Student: The target is a bacterial transcriptional regulator of the Crp/Fnr family: MIPDSPFYTHALKVLKQSALFGNLGEPVIQDMLLSFRMETWKRGVIVMDQDKTDQSFYVLISGRVKITRINPDTGRDFTLVLLGPGDGFDVVSLLDGKRHNISVVTLDDIEVVSSPIGTIHDWIEKHTEFNKAFLPYLGKQLRQISDLASDLALHDTETRLAKLFLQHTTQSNPHPRLKLIHDLSHEELASMIGSVRVVVNRHLQELKREGIITVRRGHLEVRELHALMEKIEEHLRLRGKGIENAPIHHSEGYKDRRGNPQKTDT

The starting minibinder has 78 residues: MTPEEIDAATEAQLEAMLPELEEILQAVLESYDENEKNEKATSPRTKALLDQFFDLAFEIFNIADELFMRKLRRALAQ

Backbone model:
């Protein structure tokens, strides 16, 4: 990449502020950018690796993407993760150099920097301090997928929507800010919680009527974070009551998790 | 777990494994952070911890993805 271009300057700023790269010294980030290429994609495009042997790693400089899976029975997308500026994809491909069964779809027009995975591996070997940020970043992404599986099994759509808002909320003045999801369509929100637009619209109207959220210039805002948390806790109490009424498998199941698998149905 | 073992496992088995693997992953990460204070990045111990972390991460991904797909398929088929 050409140093000191407007794009290079912007990319450097984004990376310095990112979770993945922000703890690195600027010379280390600049060394990485020398080997990276700039690419742009239009909104609504599926970003695909060109070749399994030459898979690339991408870092977002502007815009958003979603990491999705397609339900093979219905053809509907389910959104696993939203990524913004400073995020990298596909981080799972960094583990084994292989393309995994996910889709990356642009939510906006995007600018990225890209490099072959082998080149990124060589850079990581040169700058092993990167692992201090990369390993927790990867762990967080894996826990998000695990949590989504749990949410689908345990929670109704209203609770899943509330949890989605909580997960994307940061403290800010004068009130909490939603990151990445503030201007999503109701259809996009539905894809994030495994629902449909009509159901999401109803829940959003209820939250607005209760004063928990507002909409300003197409942006969602959380006004009552405490009330949002209470909706989640209320559901957990009711679920707990249901569990208390069901038969309980005692300590043997816990002690035997590793060496004595209980083969229950499902 | 191999892909074949994951495919054959029940949801209850996969659900029981995830929190255990995630706890081990966190412990490996903490060991890596502590090791970085005392060892060179190229040491055999550093490489072993990285290999362990990546093996666990990949296993967790495959298990979580399979659970997710089974539950999503069920949730949308109602």
């Amino acid at each position: 990449m050409i140093p000191d271009s407007p794009f290079y300057t912007h990319a450097l700023k984004v990376l310095k502020q990112s979770a993945l790269f922000g703890n690195l010294g600027e010379p280390v980030i600049q060394d990485m950018l020398l080997s990276f290429r700039m690419e742009t994609w239009k909104r609504g495009v599926i970003v695909m690796d060109q070749d399994k042997t030459d898979q690339s790693f991408y870092v977002l400089i502007s815009g958003r993407v979603k990491i999705t899976r397609i339900n093979p029975d219905t053809g509907r997308d389910f959104t696993l993760v939203l990524l913004g500026p400073g995020d990298g994809f596909d981080v799972v491909s960094l583990l084994d150099g292989k393309r995994h069964n996910i889709s990356v779809v642009t939510l906006d027009d995007i600018e990225v920097v890209s490099s072959p995975i082998g080149t990124i591996h060589d850079w990581i070997e040169k700058h092993t301090e990167f692992n201090k940020a990369f390993l927790p970043y990867l762990g967080k992404q894996l826990r998000q997928i695990s949590d989504l599986a749990s949410d689908l099994a345990l929670h109704d759509t209203e609770t899943r929507l509330a949890k989605l808002f909580l997960q994307h909320t940061t403290q800010s003045n004068p009130h909490p800010r939603l990151k990445l999801i503030h201007d999503l369509s109701h259809e996009e929100l539905a894809s994030m919680i495994g629902s449909v637009r009509v159901v999401v619209n109803r829940h959003l109207q209820e939250l607005k009527r209760e004063g928990i959220i507002t909409v300003r210039r197409g942006h969602l805002e959380v006004r009552e974070l405490h009330a949002l948390m209470e909706k989640i806790e209320e559901h957990l109490r009711l679920r707990g009551k249901g569990i208390e009424n069901a038969p309980i498998h005692h300590s043997e199941g816990y002690k035997d998790r590793r060496g004595n698998p209980q083969k229950t149905d499902t | 777990m191999t892909p074949e073992e994951i495919d054959a496992a029940t949801e209850a088995q996969l659900e029981a494994m995830l929190p255990e693997l995630e706890e081990i992953l966190q412990a490996v990460l903490e060991s890596y952070d502590e090791n970085e204070k005392n060892e060179k990045a190229t040491s055999p111990r550093t490489k072993a911890l990285l290999d362990q972390f990546f093996d666990l991460a990949f296993e967790i991904f495959n298990i979580a993805d399979e659970l997710f797909m089974r539950k999503l398929r069920r949730a949308l088929a109602q």

Where do they meet?

Tutor: The structures and outcomes here are all computed predictions, not measurements. The binder's second helix lies along a largely hydrophobic stretch of the target, running from Leu135 through Ile145 to Leu152 and flanked by Phe78, Leu80, Val92 and Leu95. Binder Asp65 forms a salt bridge with target Arg69, while the binder's first helix adds contacts around target Asn131 and Ser146.

Student: What does the swap Q13K do?

Tutor: Binder Gln13, in the first helix, has no steady target contact. The mutant ranks higher and becomes the reference, the design that further swaps build on and are compared with. Lys13 has no steady partner either, but the pose shifts, bringing binder Leu18 against target Arg143 and binder Leu25 against target Leu135 and Pro136. Any benefit seems indirect.

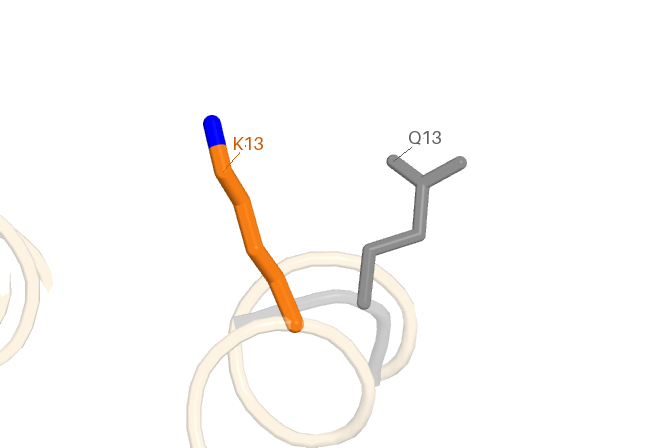
Q13K, with the old binder laid onto the new pose, shows the old side chain in gray and the new in orange, with no target residue (blue elsewhere) near enough to draw. Each close-up shows one of several predicted models, with close polar atoms joined by dashes; only those that persist from model to model count as bonds in the text.

Student: And V28F, further along that helix?

Tutor: Binder Val28 rests on target Leu135. The calculation strongly disfavors this swap. Phe28 also reaches target Asn131, but the pose shifts and binder Tyr32 loses its hydrogen bond to that residue. The bulky ring may crowd its neighbor out.

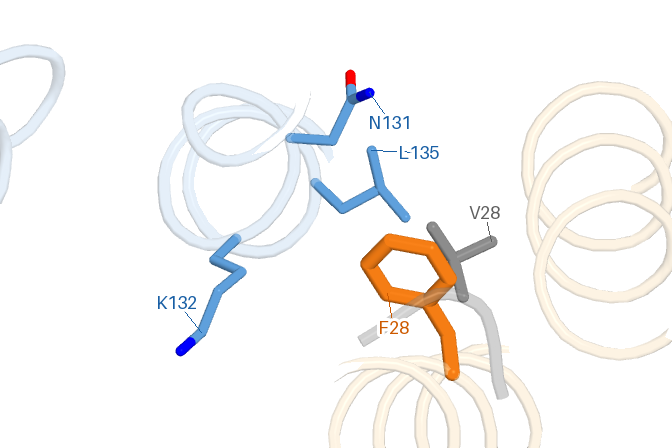
V28F beside target Asn131, Lys132 and Leu135.

Student: What about F53K, F54A and D65S together?

Tutor: In the second helix, binder Phe53 touches target Leu135, Phe54 nestles among target Leu95, Ile124, Phe134, Leu135 and Leu138, and Asp65 pairs with target Arg69. The mutant ranks far lower and cannot be placed reliably on the target. Losing hydrophobic rings and a salt bridge is a plausible cause, though no swap can be singled out.

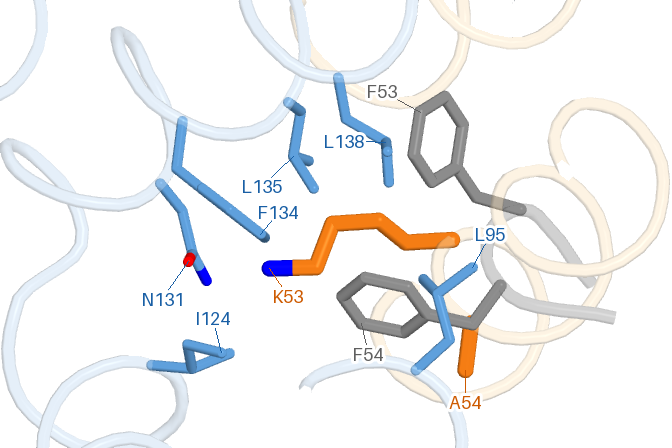
F54A and F53K, laid onto the reference pose, with target Leu95, Ile124, Phe134, Leu135 and Leu138.

Student: How does F61Y fare?

Tutor: Binder Phe61, midway along the second helix, contacts target Val92, Leu142 and Ile145. The swap is predicted to be very harmful. Tyr61 trades Leu142 for target His100, and binder Phe54 loses target Ile124. With these neighbors, the added hydroxyl may be hard to accommodate.

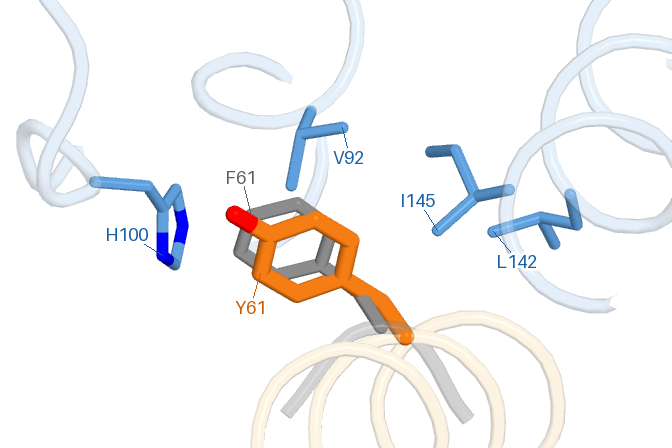
F61Y among target Val92, His100, Leu142 and Ile145.

Student: And F68I?

Tutor: Binder Phe68, later in that helix, lies against target Arg69, Phe78, Leu80, Leu148, Ala149 and Leu152. The change is computed to be favorable and is carried forward. Ile68 keeps all those partners except Arg69, against which binder Asp65 now packs. A smaller, branched side chain may fit this hydrophobic patch more comfortably.

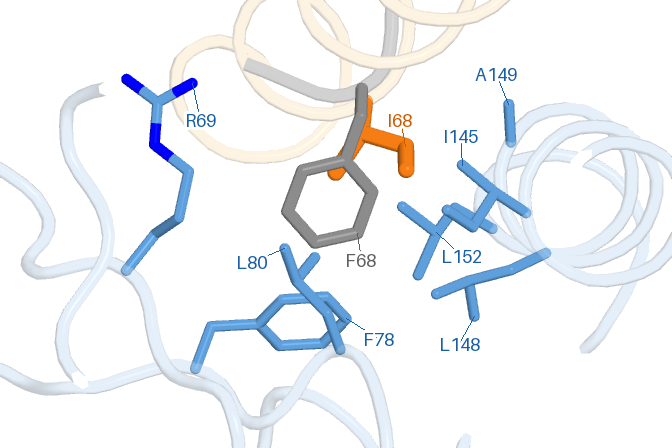
F68I with target Arg69, Phe78, Leu80, Leu148, Ala149 and Leu152.

Student: What happens with Y32F?

Tutor: Binder Tyr32, in the first helix, touches target Thr128, Asn131 and Lys132 and hydrogen-bonds to Asn131. This mutant ranks far lower. Phe32 still meets Thr128 and Asn131 but loses Lys132 and the hydrogen bond, suggesting that the hydroxyl helps secure this polar edge.

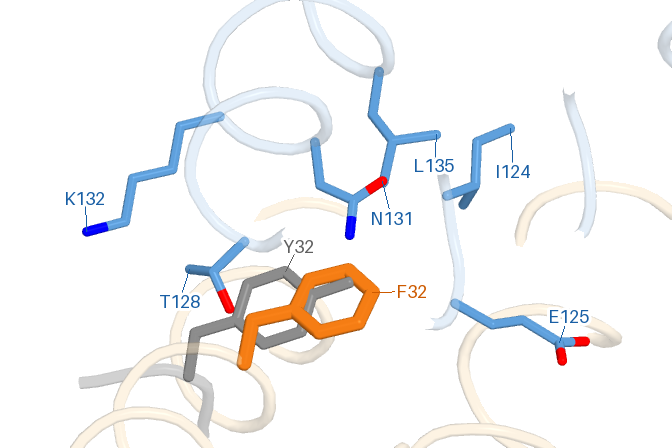
Y32F near target Thr128, Asn131 and Lys132.

Student: Suppose Y32E comes with F53H and M69L?

Tutor: Binder Tyr32 has the contacts just described, Phe53 touches target Leu135, and Met69 leans on target Arg69. The combination is predicted to be deleterious. Glu32 keeps the hydrogen bond but loses target Lys132, His53 stays on Leu135, and Leu69 adds target Pro72. Smaller, more polar residues at 32 and 53 may pack less well, but the effects cannot be separated.

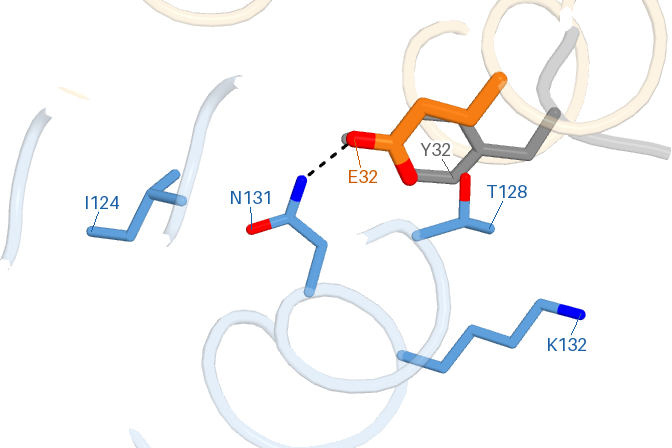
Y32E near target Ile124, Thr128, Asn131 and Lys132.

Student: What about E15L?

Tutor: Binder Glu15, in the first helix, only grazes target Thr266. The swap is predicted to be neutral, so the reference stays. Leu15 just brushes target Ser150, probably burying too little surface to matter.

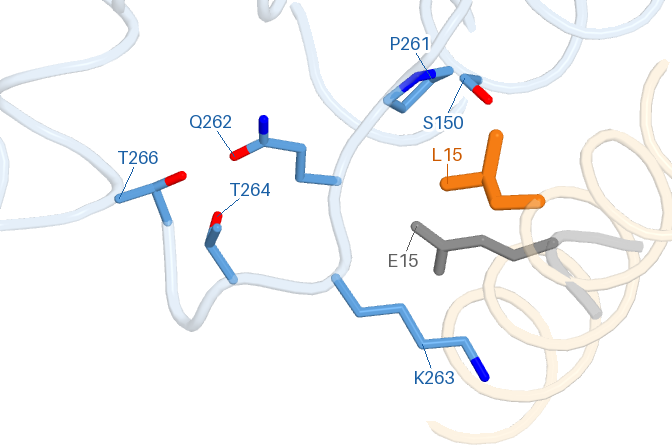
E15L with target Ser150 and the tail around Thr266.

Student: And E22M?

Tutor: In the reference, binder Glu22 forms a salt bridge from the first helix to target Arg143. The mutant ranks lower. Met22 finds no steady partner, so the missing charge pair is the likely cost.

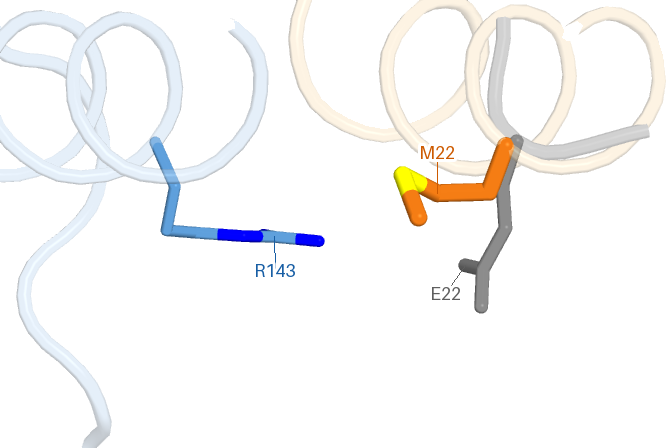
E22M beside target Arg143.

Student: How about D33F?

Tutor: Binder Asp33, late in the first helix, pairs with target Lys132. This swap is computed to be highly unfavorable. Phe33 makes no lasting contact, and the binder adopts a different pose. The salt bridge may help set its orientation.

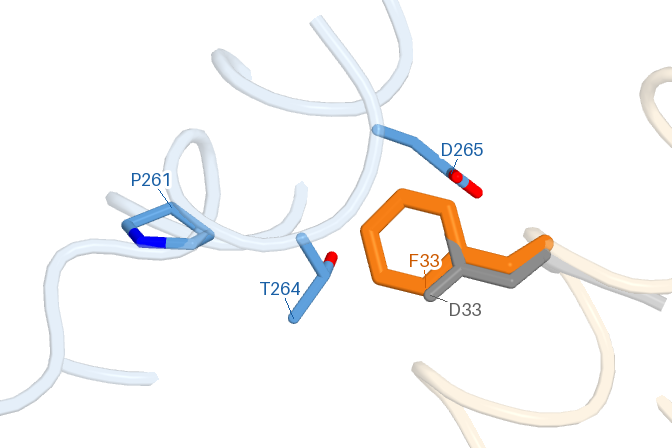
D33F, with the old binder laid onto the new pose, near target Pro261, Thr264 and Asp265.

Student: What does M69Q do?

Tutor: Binder Met69, in the second helix, rests against target Arg69. The ranking is essentially unchanged, and the swap is not kept. Gln69 makes the same contact, which apparently does not require a hydrophobic side chain.

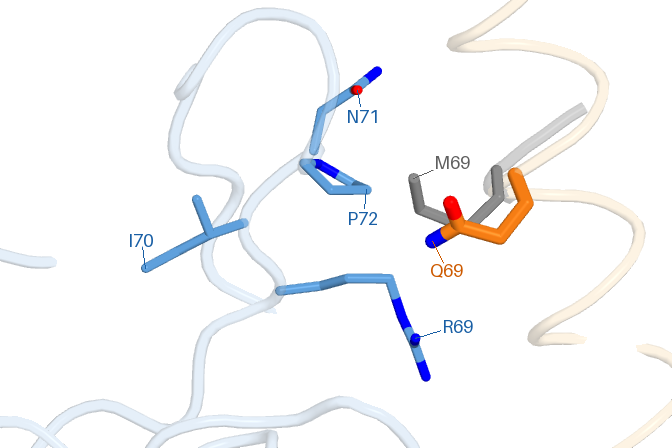
M69Q beside target Arg69, Ile70, Asn71 and Pro72.

Student: And L25W, F61S and R73V together?

Tutor: Binder Leu25 touches target Leu135 and Pro136, and Phe61 now sits against target Val92, His100 and Ile145. Binder Arg73 meets target Pro72 and forms a salt bridge with Asp73. The mutant is strongly disfavored, and no trustworthy pose emerges. Crowding at 25, a cavity at 61 or the lost charge could each contribute.

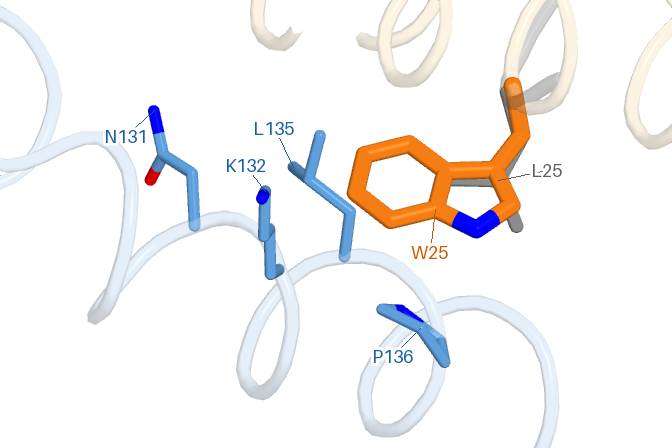
L25W, laid onto the reference pose, with target Asn131, Lys132, Leu135 and Pro136.

Student: What about E15Q, F58I and F61Y?

Tutor: Binder Glu15 skims target Thr266, Phe58 contacts target Val92, Leu95, Asp96 and His100, and Phe61 shares Val92 and His100 while also touching Ile145. This combination is predicted to be beneficial and becomes the reference. Binder Gln15 and Glu11 both hydrogen-bond to target Ser150. Ile58 keeps only Leu95 and Asp96, while Tyr61 retains the partners of Phe61.

Student: How does that square with F61Y alone?

Tutor: Positions 58 and 61 are about a helical turn apart, so the smaller isoleucine may leave room for the hydroxyl. Alternatively, the new hydrogen bonds may outweigh a cost from tyrosine. Position 68 also differs between those mutants, so no single swap earns the credit.

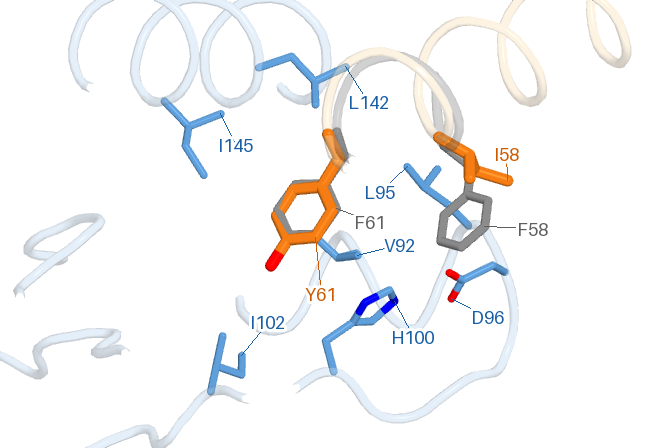
F61Y and F58I among target Val92, Leu95, Asp96, His100 and Ile145.

Student: What does I68F do in this setting?

Tutor: Binder Ile68 contacts target Phe78, Leu80, Leu148, Ala149 and Leu152. Restoring the ring is predicted to be very harmful. Phe68 has the same partners, but binder Glu11 loses its hydrogen bond to target Ser150 and its contact with Leu154, and binder Leu14 leaves target Ser146. The extra bulk may nudge the first helix away.

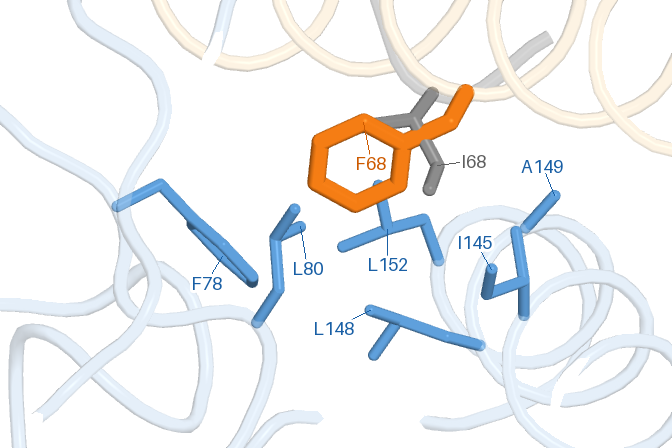
I68F among target Phe78, Leu80, Leu148, Ala149 and Leu152.

Student: And I68F combined with E11Q and I58F?

Tutor: Binder Ile68 occupies that same patch, Glu11 meets target Ser150 and Leu154, and Ile58 touches target Leu95 and Asp96. The mutant ranks far lower. Phe68 keeps the patch and Phe58 contacts target Val92, Asp96 and His100, but neither Gln11 nor binder Gln15 hydrogen-bonds to Ser150. I68F alone could explain the drop, so the other swaps' roles remain unclear.

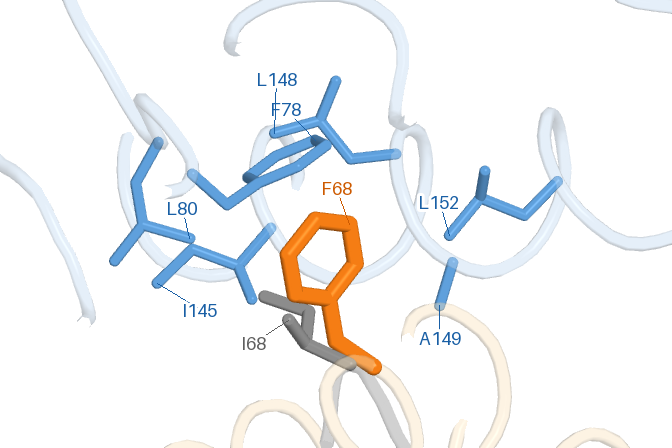
I68F in the combined mutant, with target Phe78, Leu80, Ile145 and Leu152.

Student: Which design ranks best overall?

Tutor: The one carrying Q13K, E15Q, F58I, F61Y and F68I, which ranks far above the start and has a confidently predicted interface: MTPEEIDAATEAKLQAMLPELEEILQAVLESYDENEKNEKATSPRTKALLDQFFDLAIEIYNIADELIMRKLRRALAQ

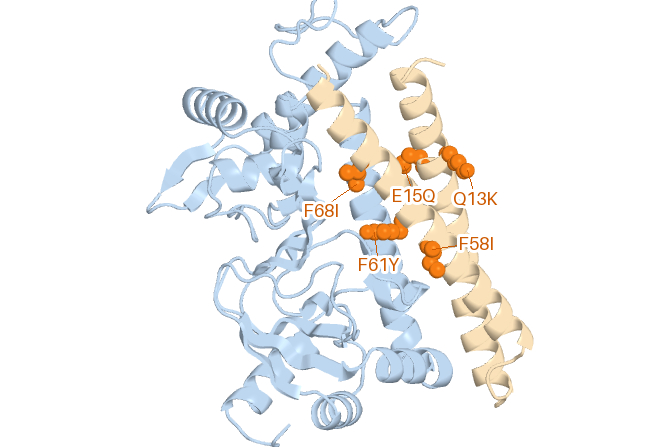
The final complex, with the target pale blue, the binder pale orange and side chains that differ from the start as orange spheres.

Student: So what does this target want from a binder?

Tutor: The predictions favor a hydrophobic face with carefully sized side chains. Binder Leu25, Val28, Phe53 and Phe54 gather around target Leu135, and isoleucine is preferred to phenylalanine at 68, beside target Phe78 and Leu152. An aromatic ring at 61 covers target Val92 and Ile145, with tyrosine favored only in a design that also has Gln15, Ile58 and Ile68.

Around that face, they favor matched polar partners: binder Tyr32 for target Asn131, acidic residues at 22 and 33 for target Arg143 and Lys132, and hydrogen-bonding residues at 11 and 15 for target Ser150. Binder Asp65 keeps its salt bridge to target Arg69, though it is never swapped alone. Lysine is favored at 13, and position 69 tolerates glutamine.

The calculations argue against phenylalanine at 28 or 68, hydrophobic replacements for the acids at 22 and 33, and stripping several core contacts at once.